# Antibody Fv design against a bacterial clan AA aspartic protease

The target is a bacterial clan AA aspartic protease, possibly a single domain of it.

Target sequence: MGRVITKALIRNFADVVRADDGSIGPDEIRQVEVEALVDTGATSLVLPKDIVDRLGLKQLRTMTVVYADERRETLPVAGVAVVRIGNRETECDCIVAKAGAQSLIGQIVLEGLDLSVDCKEGVLKPRPDSVDLPLMELR

Starting heavy and light variable domains: VH: EVQLVESGGGVVQPGRSLRLSCAASEFTFSNRQMHWVRQAPGKGLEWVALIRYKTGAKYYADSVKGRFTISRDNSKNTLYLQMNSLRAEDTAVYYCARMNLFYSSRRRYKDVWGQGTTVTVSS VL: EIVMTQSPAFMSATPGDKVNISCKASQDVIQYVNWYQQKPGEAAIFIIQEAAFLGPGISPRFSGSGYGTDFTLTINNIESEDAAYYFCLQFKQYPYTFGGGTKVEIK

Computed backbone of the complex, before any changes:
């Protein structure tokens, strides 16, 4: 698969909820734009520790990652993050990599965004039956 | 249906005061941030003030700060704007609004604005 | 305060046109710009949230883009019902400020 790099806005979900209900102002939402490698061989969102700390994401658990060379590593999982690409967003937990590491967008994140990889063009595109329809309006 | 209804507008002389009211119905008023927005005749929109629900924090446009006070009475589902030391440039239609500023894929609320109440400040 | 400068102040369009309305902030507002439509005799409604997200029930002919200081509202395949005033609003910091507005007429 060709390498696809995209800009993504990552936000602290708890901050977004509190801003939406008027508990905090817009300047209090912790968020950062990253350049992330789209890696459909990865499952989850992966963020470096320095980004996770800037976002104020909380460690929720740990997991053991097994690499292709069979090396094992135990990494924190933090959340909840909002991942926004263009006019699409989803919420997910992230694996915390070492500071300065490459941010990765895995398959679960792409599915939550309803995006797919166009390997020929090297970009992300809407899935073929994707719709940007509003959810049921709440009153 | 969700409604906001403003009242209390009128014609007053410069230097006088008015109190606007905004009655809310068909939503949980006590957990919503509320705004006042005005529009002078033939002019664009101007944000005036907001009040947060949880902290009660209040914020104002520079043009009205020190003269206007936003407040709410959750037991009456009513938003208020106390307008003191009125000036000719405060002449406008005043809207109360429940504004949804942030995008949410889960909660797709529309804004709710009242029909407005007219304040005319002239000698 | 942050000044939001809209251009053009007025435009006339023909049905089927693609039109762009610009909004420039005097300082960085990141993605905190919403676009509003106000038809004659009506209250305003938002059509775009946070620079890029289409409002509920809003035609997909509308789209928004921008980050930081430069923002654009685009109307594709404009229709007679789109005749209105359009306003951007920044909500990055208090006081919140609207742009001066753009009047769009359809021939």
């Amino acid at each position: 698969m060709g390498r696809v790099i995209t800009k993504a806005l990552i936000r602290n979900f708890a901050d977004v909820v509190r801003a939406d209900d008027g508990s905090i102002g817009p300047d209090e939402i912790r968020q950062v734009e990253v350049e992330a490698l789209v890696d459909t061989g990865a499952t989850s969102l992966v963020l470096p520790k320095d980004i996770v700390d800037r976002l104020g994401l909380k460690q929720l658990r740990t997991m053991t990652v097994v690499y292709a060379d069979e090396r094992r590593e135990t990494l924190p999982v933090a959340g909840v993050a909002v991942v926004r690409i263009g006019n699409r967003e989803t919420e997910c937990d992230c694996i915390v990599a070492k500071a300065g590491a490459q941010s990765l967008i895995g398959q679960i994140v792409l599915e939550g965004l309803d995006l797919s990889v166009d390997c020929k063009e090297g970009v992300l595109k809407p899935r073929p039956d994707s719709v940007d329809l509003p959810l049921m309006e709440l009153r | 249906e969700v409604q906001l209804v403003e009242s209390g507008g009128g014609v007053v002389q410069p230097g006088r005061s008015l109190r606007l009211s905004c009655a809310a119905s068909e939503f949980t008023f006590s957990n919503r941030q509320m705004h006042w927005v005005r529009q002078a005749p033939g002019k664009g929109l101007e944000w005036v003030a907001l009040i947060r629900y949880k902290t009660g924090a209040k914020y104002y446009a520079d043009s009205v700060k020190g003269r206007f006070t936003i407040s709410r009475d959750n037991s009456k589902n009513t938003l208020y704007l106390q307008m003191n030391s009125l000036r000719a440039e405060d002449t406008a239609v005043y809207y109360c609004a429940r504004m949804n500023l942030f995008y949410s894929s889960r909660r797709r609320y529309k804004d709710v604005w009242g029909q407005g109440t007219t304040v005319t400040v002239s000698s | 305060e942050i000044v939001m400068t809209q251009s053009p102040a007025f435009m006339s369009a023909t049905p089927g046109d693609k039109v762009n309305i610009s909004c420039k902030a005097s300082q960085d507002v990141i993605q905190y710009v919403n676009w509003y439509q106000q038809k004659p005799g009506e209250a305003a409604i938002f059509i775009i949230q946070e620079a890029a997200f289409l409002g509920p029930g809003i035609s997909p002919r509308f789209s928004g883009s921008g980050y930081g200081t430069d923002f654009t509202l685009t109307i594709n395949n404009i229709e007679s019902e789109d005749a209105a005033y359009y306003f951007c609003l920044q909500f990055k910091q208090y006081p919140y400020t609207f742009g001066g507005g753009t009047k769009v007429e359809i021939k």

The site combines a partly helical stretch from Phe13 to Ile29 with strands carrying Arg11, Gln31, Arg84, Glu89 and Glu91. Numbering is sequential along each chain. Residues marked heavy or light belong to the antibody, and all others to the target.

All structures and binding outcomes here come from computation, not experiment. Each round mutates the working design, the best so far, and is compared with it.

## Round 1

Light p.Pro56Phe is predicted to bind about as well as the start and is not kept. The CDR-L2 proline rests against Glu137, whereas the larger phenylalanine finds no steady partner. Heavy Arg108 also leaves Leu135, suggesting that these contacts matter little.

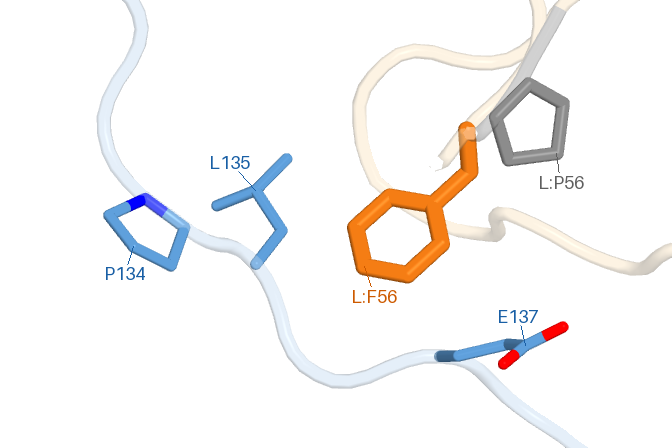
Light p.Pro56Phe near target Pro134, Leu135 and Glu137, with the old side chain gray, the new one orange and target residues blue. Only one of the repeated predictions is pictured each time, with dashes for its possible hydrogen bonds; a bond that most other predictions lack is treated as absent in the text.

## Round 2

The calculation favors heavy p.Asn31Lys, which becomes the working design. Both side chains only graze Asp21 from CDR-H1. Elsewhere, heavy Ser105 gains a hydrogen bond to Glu91 and light Phe53 reaches Glu89, while CDR-H3 releases Leu135 and Leu138. Any benefit seems indirect, perhaps helped by positive charge near an acidic patch.

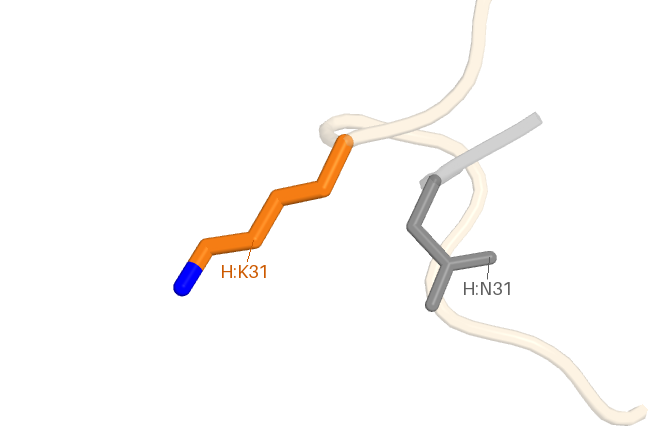
Heavy p.Asn31Lys, with no target residue close enough to draw.

## Round 3

Heavy p.Gln33Met + heavy p.Arg107Tyr + light p.Tyr32Glu is predicted to bind far worse and is discarded. No reliable complex emerges. Previously, heavy Gln33 lay against Gly22, heavy Arg107 paired with Asp20, and light Tyr32 hydrogen-bonded to Arg11 and Gln31 while covering Pro26. Any of these substitutions could be responsible.

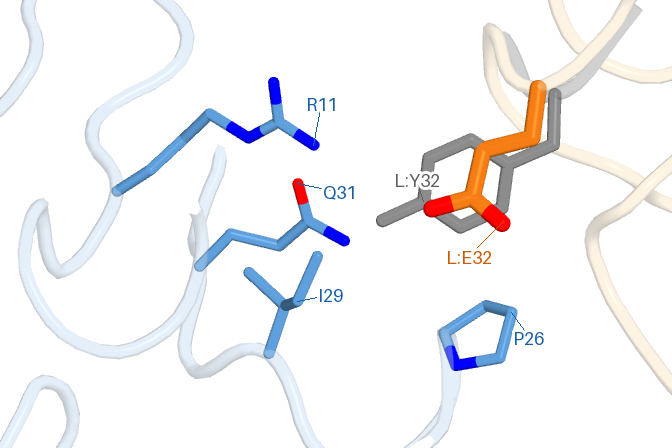
Light p.Tyr32Glu laid onto the earlier pose, with target Arg11, Pro26, Ile29 and Gln31.

## Round 4

Heavy p.Lys31Asn + light p.Gln31Asp is strongly disfavored by the calculation and dropped. Light position 31, in CDR-L1, trades its hydrogen bond to target Gln31 for salt bridges with Arg11 and Arg84. Meanwhile, the heavy reversion is accompanied by loss of the contacts gained in round 2. New salt bridges do not guarantee improvement.

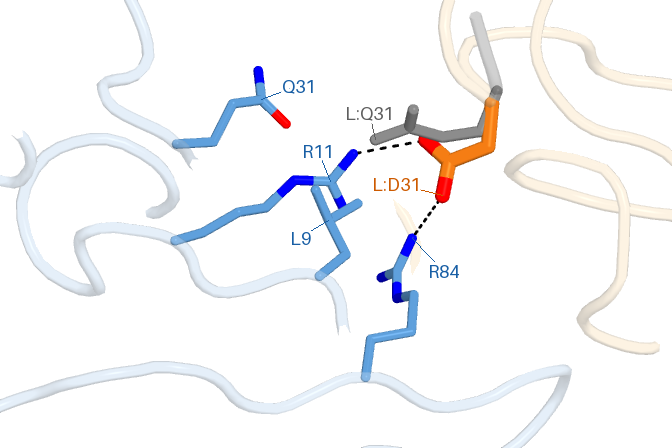
Light p.Gln31Asp beside target Leu9, Arg11, Gln31 and Arg84.

## Round 5

With light p.Glu50Asp, the Fv is predicted to bind worse, so glutamate stays. Either acid bridges from CDR-L2 to Arg11 and Arg84, but with aspartate, light Tyr32 loses its hydrogen bond to Arg11. The shorter side chain may hold that arginine less suitably.

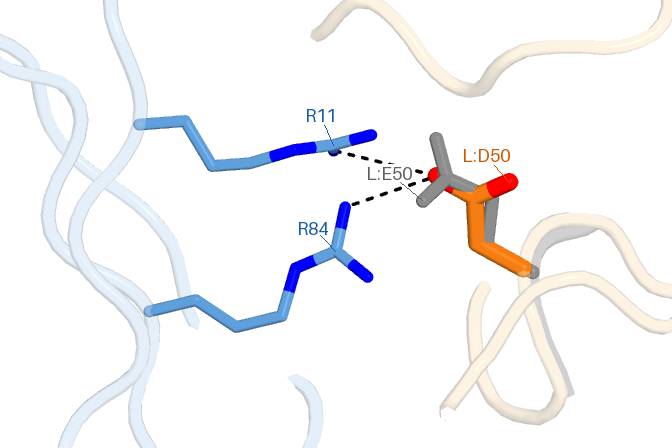
Light p.Glu50Asp with target Arg11 and Arg84.

## Round 6

The calculation heavily disfavors heavy p.Asn100Pro + heavy p.Arg106Gly + light p.Gln31Asn, which is set aside. The original residues respectively skim Asp20, lie against Glu91 and hydrogen-bond to target Gln31. The variant has no dependable pose. Proline and glycine could reshape CDR-H3, though the shortened light-chain amide may also contribute.

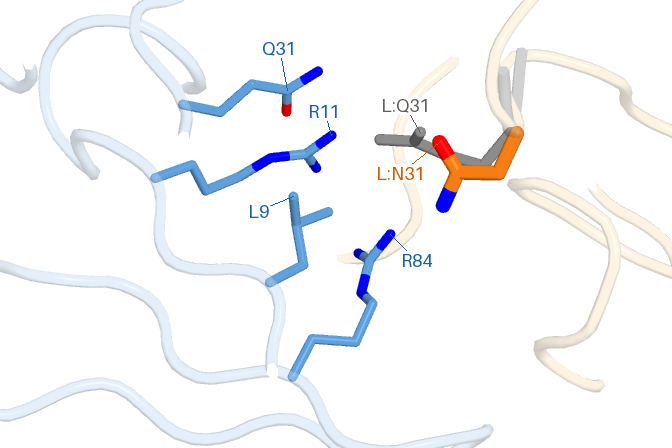
Light p.Gln31Asn near target Leu9, Arg11, Gln31 and Arg84.

## Round 7

Heavy p.Asn100Thr + p.Ser104Leu is predicted to bind better and is carried forward. In CDR-H3, heavy Ser104 hardly reached Glu89, but leucine settles against Val16, Val17 and Asp20. Heavy position 100 still only brushes Asp20, which gains a salt bridge from heavy Arg32. Covering the helical valines is a plausible explanation, although neither mutation is tested alone.

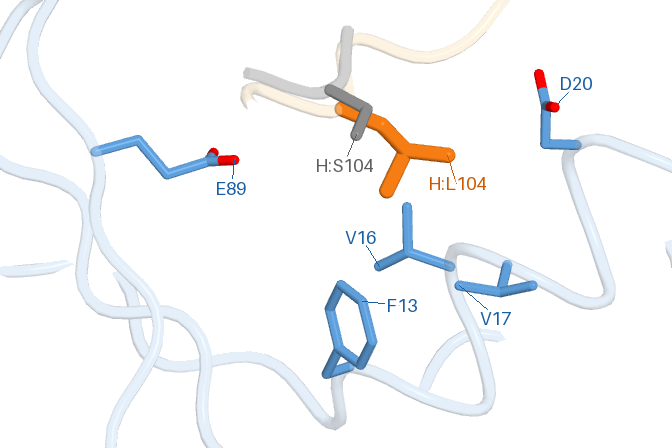
Heavy p.Ser104Leu among target Phe13, Val16, Val17, Asp20 and Glu89.

## Round 8

Heavy p.Arg52Asn + p.Phe102Trp is predicted to bind much worse and is not adopted. Heavy Arg52, in CDR-H2, had lined Gly22 and Ile24 and paired with Glu28, while heavy Phe102, in CDR-H3, nestled among Ala19, Asp20, Pro26 and Ile29. No credible pose remains, possibly because of the missing charge, the bulkier ring or both.

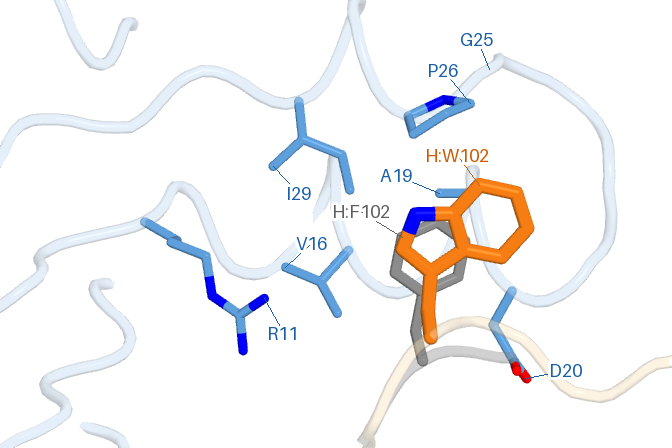
Heavy p.Phe102Trp with target Arg11, Val16, Ala19, Asp20, Gly25, Pro26 and Ile29.

## Round 9

Heavy p.Tyr103Asp is sharply disfavored by the calculation, and tyrosine remains. Its ring lay against Glu89, whereas aspartate makes only glancing contact with Asp20. The antibody shifts, separating heavy Gln33 from Asp21 and Gly22. A small acid probably suits these acidic surroundings poorly.

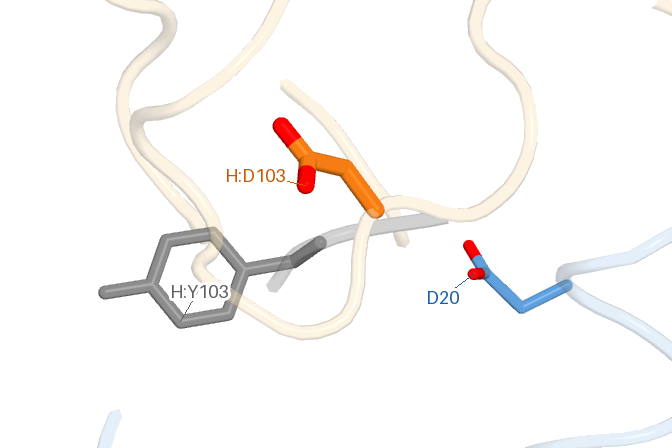
Heavy p.Tyr103Asp near target Asp20, with the old binder laid onto the new pose.

## Round 10

The calculation favors heavy p.Met99Leu + p.Tyr109Gly + p.Asp111Glu, making it the working design. None of the new CDR-H3 residues steadily touches the target. Heavy Tyr109's contact with Arg139 disappears, as do salt bridges from heavy Arg32 to Asp20 and heavy Arg106 to Glu91. The contacts do not explain the gain.

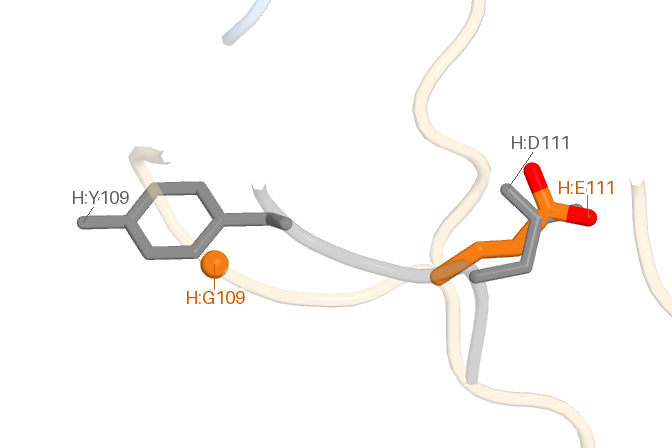
Heavy p.Tyr109Gly + p.Asp111Glu, with the old binder laid onto the new pose and no target residue within drawing range.

## Round 11

Heavy p.Phe102Leu + light p.Glu50Arg + light p.Tyr96Lys is predicted to bind far worse and is abandoned. The complex cannot be placed reliably. Light Tyr96 only skirted Pro26, but the other mutations remove the ring against Ala19, Pro26 and Ile29 and reverse the charge facing Arg11 and Arg84. Repulsion is one likely contributor.

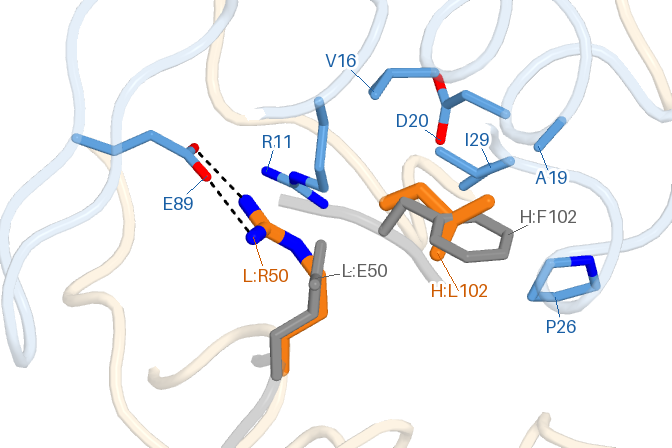
Heavy p.Phe102Leu + light p.Glu50Arg with target Arg11, Val16, Ala19, Asp20, Pro26, Ile29 and Glu89.

## Round 12

On its own, heavy p.Arg52Glu is strongly disfavored by the calculation, so arginine is retained. Glutamate scarcely reaches Gly22 and loses both the Ile24 packing and the Glu28 salt bridge. This position appears to need a long, positive side chain, consistent with round 8.

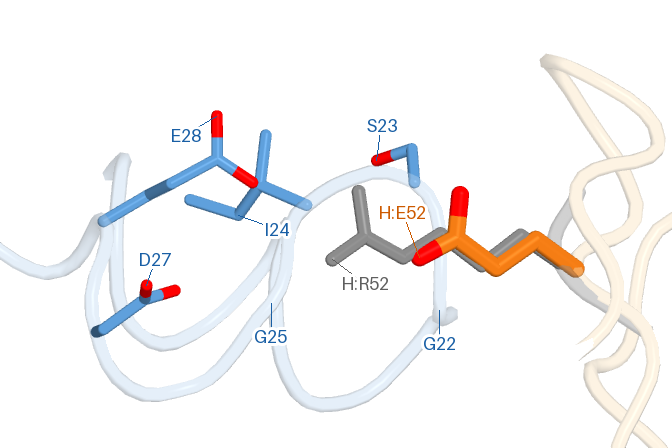
Heavy p.Arg52Glu beside target Gly22, Ser23, Ile24, Gly25, Asp27 and Glu28.

## Round 13

Heavy p.Ser105Arg leaves predicted binding essentially unchanged and is not taken up. Serine's hydrogen bond to Glu91 gives way to a salt bridge, plus a hydrogen bond to Thr90. The cost of ordering and desolvating a flexible arginine may offset those interactions.

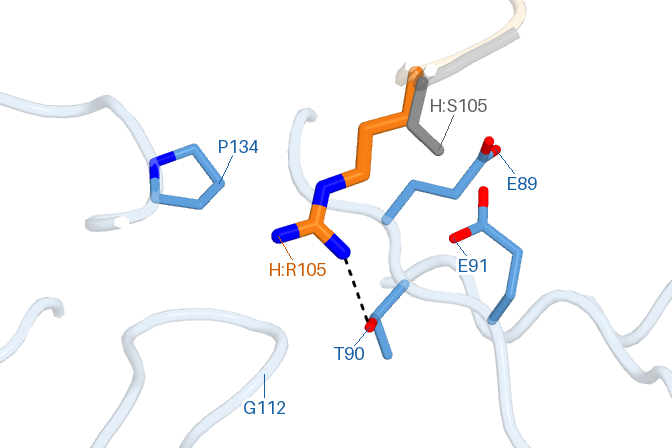
Heavy p.Ser105Arg with target Glu89, Thr90, Glu91, Gly112 and Pro134.

## Round 14

The Fv carrying heavy p.Phe102Asp is predicted to bind much worse and is discarded. Aspartate gives up the packing against Ala19, Pro26 and Ile29 and puts a negative charge beside Asp20. The pose shifts, probably reflecting both repulsion and the vacated hydrophobic patch.

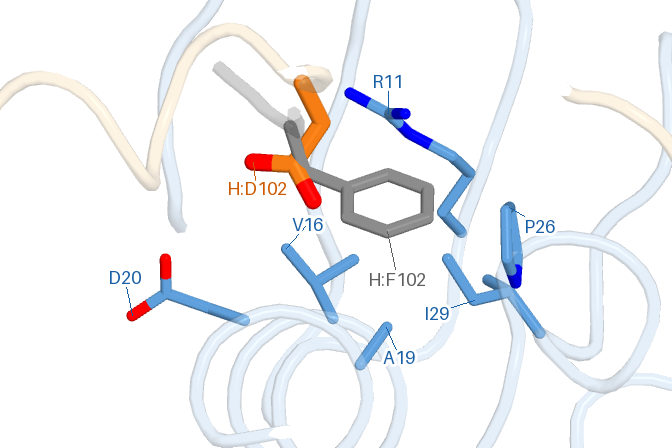
Heavy p.Phe102Asp among target Arg11, Val16, Ala19, Asp20, Pro26 and Ile29.

## Round 15

Heavy p.Tyr53Phe + p.Leu101Ile + p.Phe102Tyr is disfavored by the calculation and not kept. Heavy Phe53 preserves the contacts along Asp21 to Ser23, and heavy position 101 still only grazes Asp20. Heavy Tyr102 retains phenylalanine's partners and adds Asp20. Its hydroxyl might be awkward to bury, but the contacts reveal no clear cause.

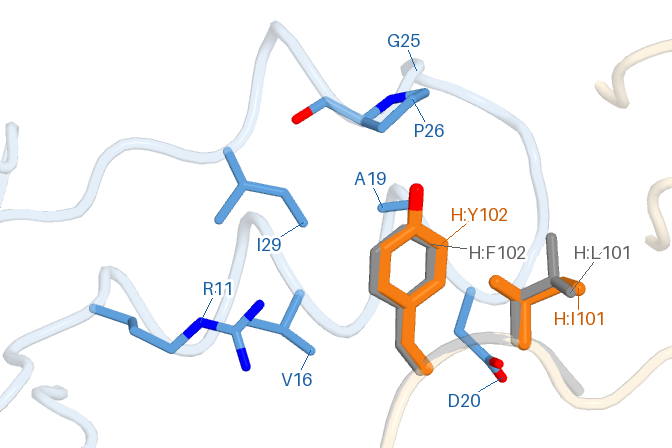
Heavy p.Phe102Tyr + p.Leu101Ile with target Arg11, Val16, Ala19, Asp20, Gly25, Pro26 and Ile29.

## Round 16

Light p.Lys92Thr is predicted to bind far worse, so lysine stays. In CDR-L3, lysine just brushes Pro26, and threonine brushes Pro26 and Asp27. Such faint contacts cannot account for the drop, though losing positive charge near Asp27 and Glu28 could matter.

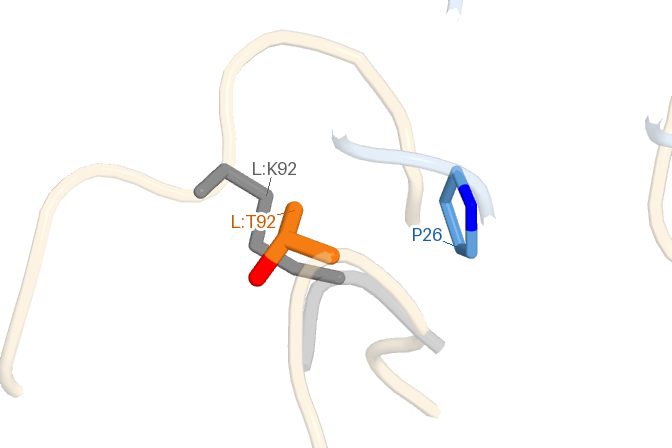
Light p.Lys92Thr beside target Pro26.

## Round 17

The calculation strongly disfavors light p.Tyr32Val + p.Phe53Gln + p.Tyr94Phe, leaving the working design unchanged. Light Val32 keeps Pro26 but cannot hydrogen-bond to Arg11 or Gln31. Light Gln53 bonds to the Gly86 backbone but loses Arg88 and Glu89, and light position 94 loses its faint contact with Gly25 and Pro26. The pose moves and heavy Arg52 parts from Glu28, with no single mutation clearly responsible.

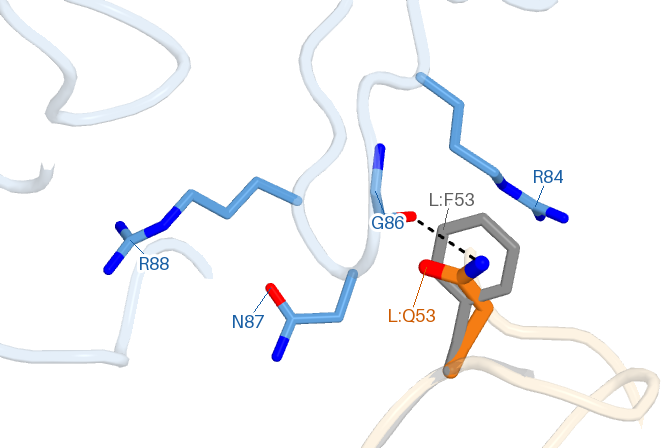
Light p.Phe53Gln with target Arg84, Gly86, Asn87 and Arg88, the old binder laid onto the new pose.

## Final design

The best design is that of round 10, carrying heavy p.Asn31Lys + p.Met99Leu + p.Asn100Thr + p.Ser104Leu + p.Tyr109Gly + p.Asp111Glu. It is predicted to bind far better than the start, with a confidently modelled interface.

Final sequences: VH: EVQLVESGGGVVQPGRSLRLSCAASEFTFSKRQMHWVRQAPGKGLEWVALIRYKTGAKYYADSVKGRFTISRDNSKNTLYLQMNSLRAEDTAVYYCARLTLFYLSRRRGKEVWGQGTTVTVSS VL: EIVMTQSPAFMSATPGDKVNISCKASQDVIQYVNWYQQKPGEAAIFIIQEAAFLGPGISPRFSGSGYGTDFTLTINNIESEDAAYYFCLQFKQYPYTFGGGTKVEIK

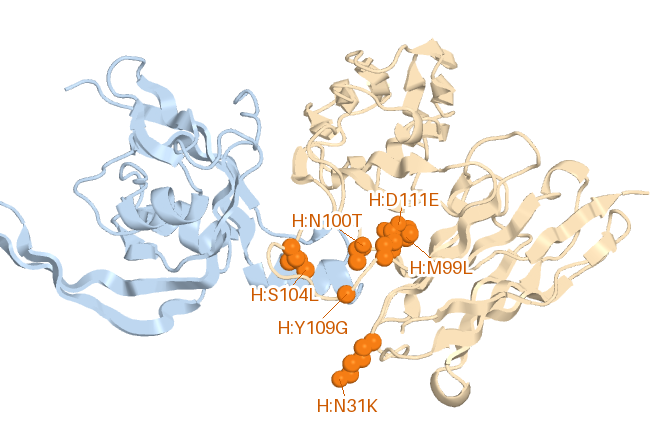
The final complex, with the target pale blue, the binder pale orange and side chains that differ from the start as orange spheres.

## What the target wants

Along the helical stretch, the predictions favor phenylalanine at heavy 102 against Ala19, Pro26 and Ile29, and a long cation at heavy 52 for Glu28. Leucine at heavy 104 probably helps by covering Val16.

On the strands, they favor tyrosine at heavy 103 against Glu89, and glutamate over aspartate at light 50 for Arg11 and Arg84. Light Gln31, Tyr32 and Phe53 add hydrogen bonds and aromatic packing, though they are only tested in combinations. Heavy 105 accepts serine or arginine opposite Glu91.

The calculations argue against acids at heavy 52, 102 or 103, and against trading light Lys92 for threonine. Extra salt bridges alone are a poor guide to predicted binding.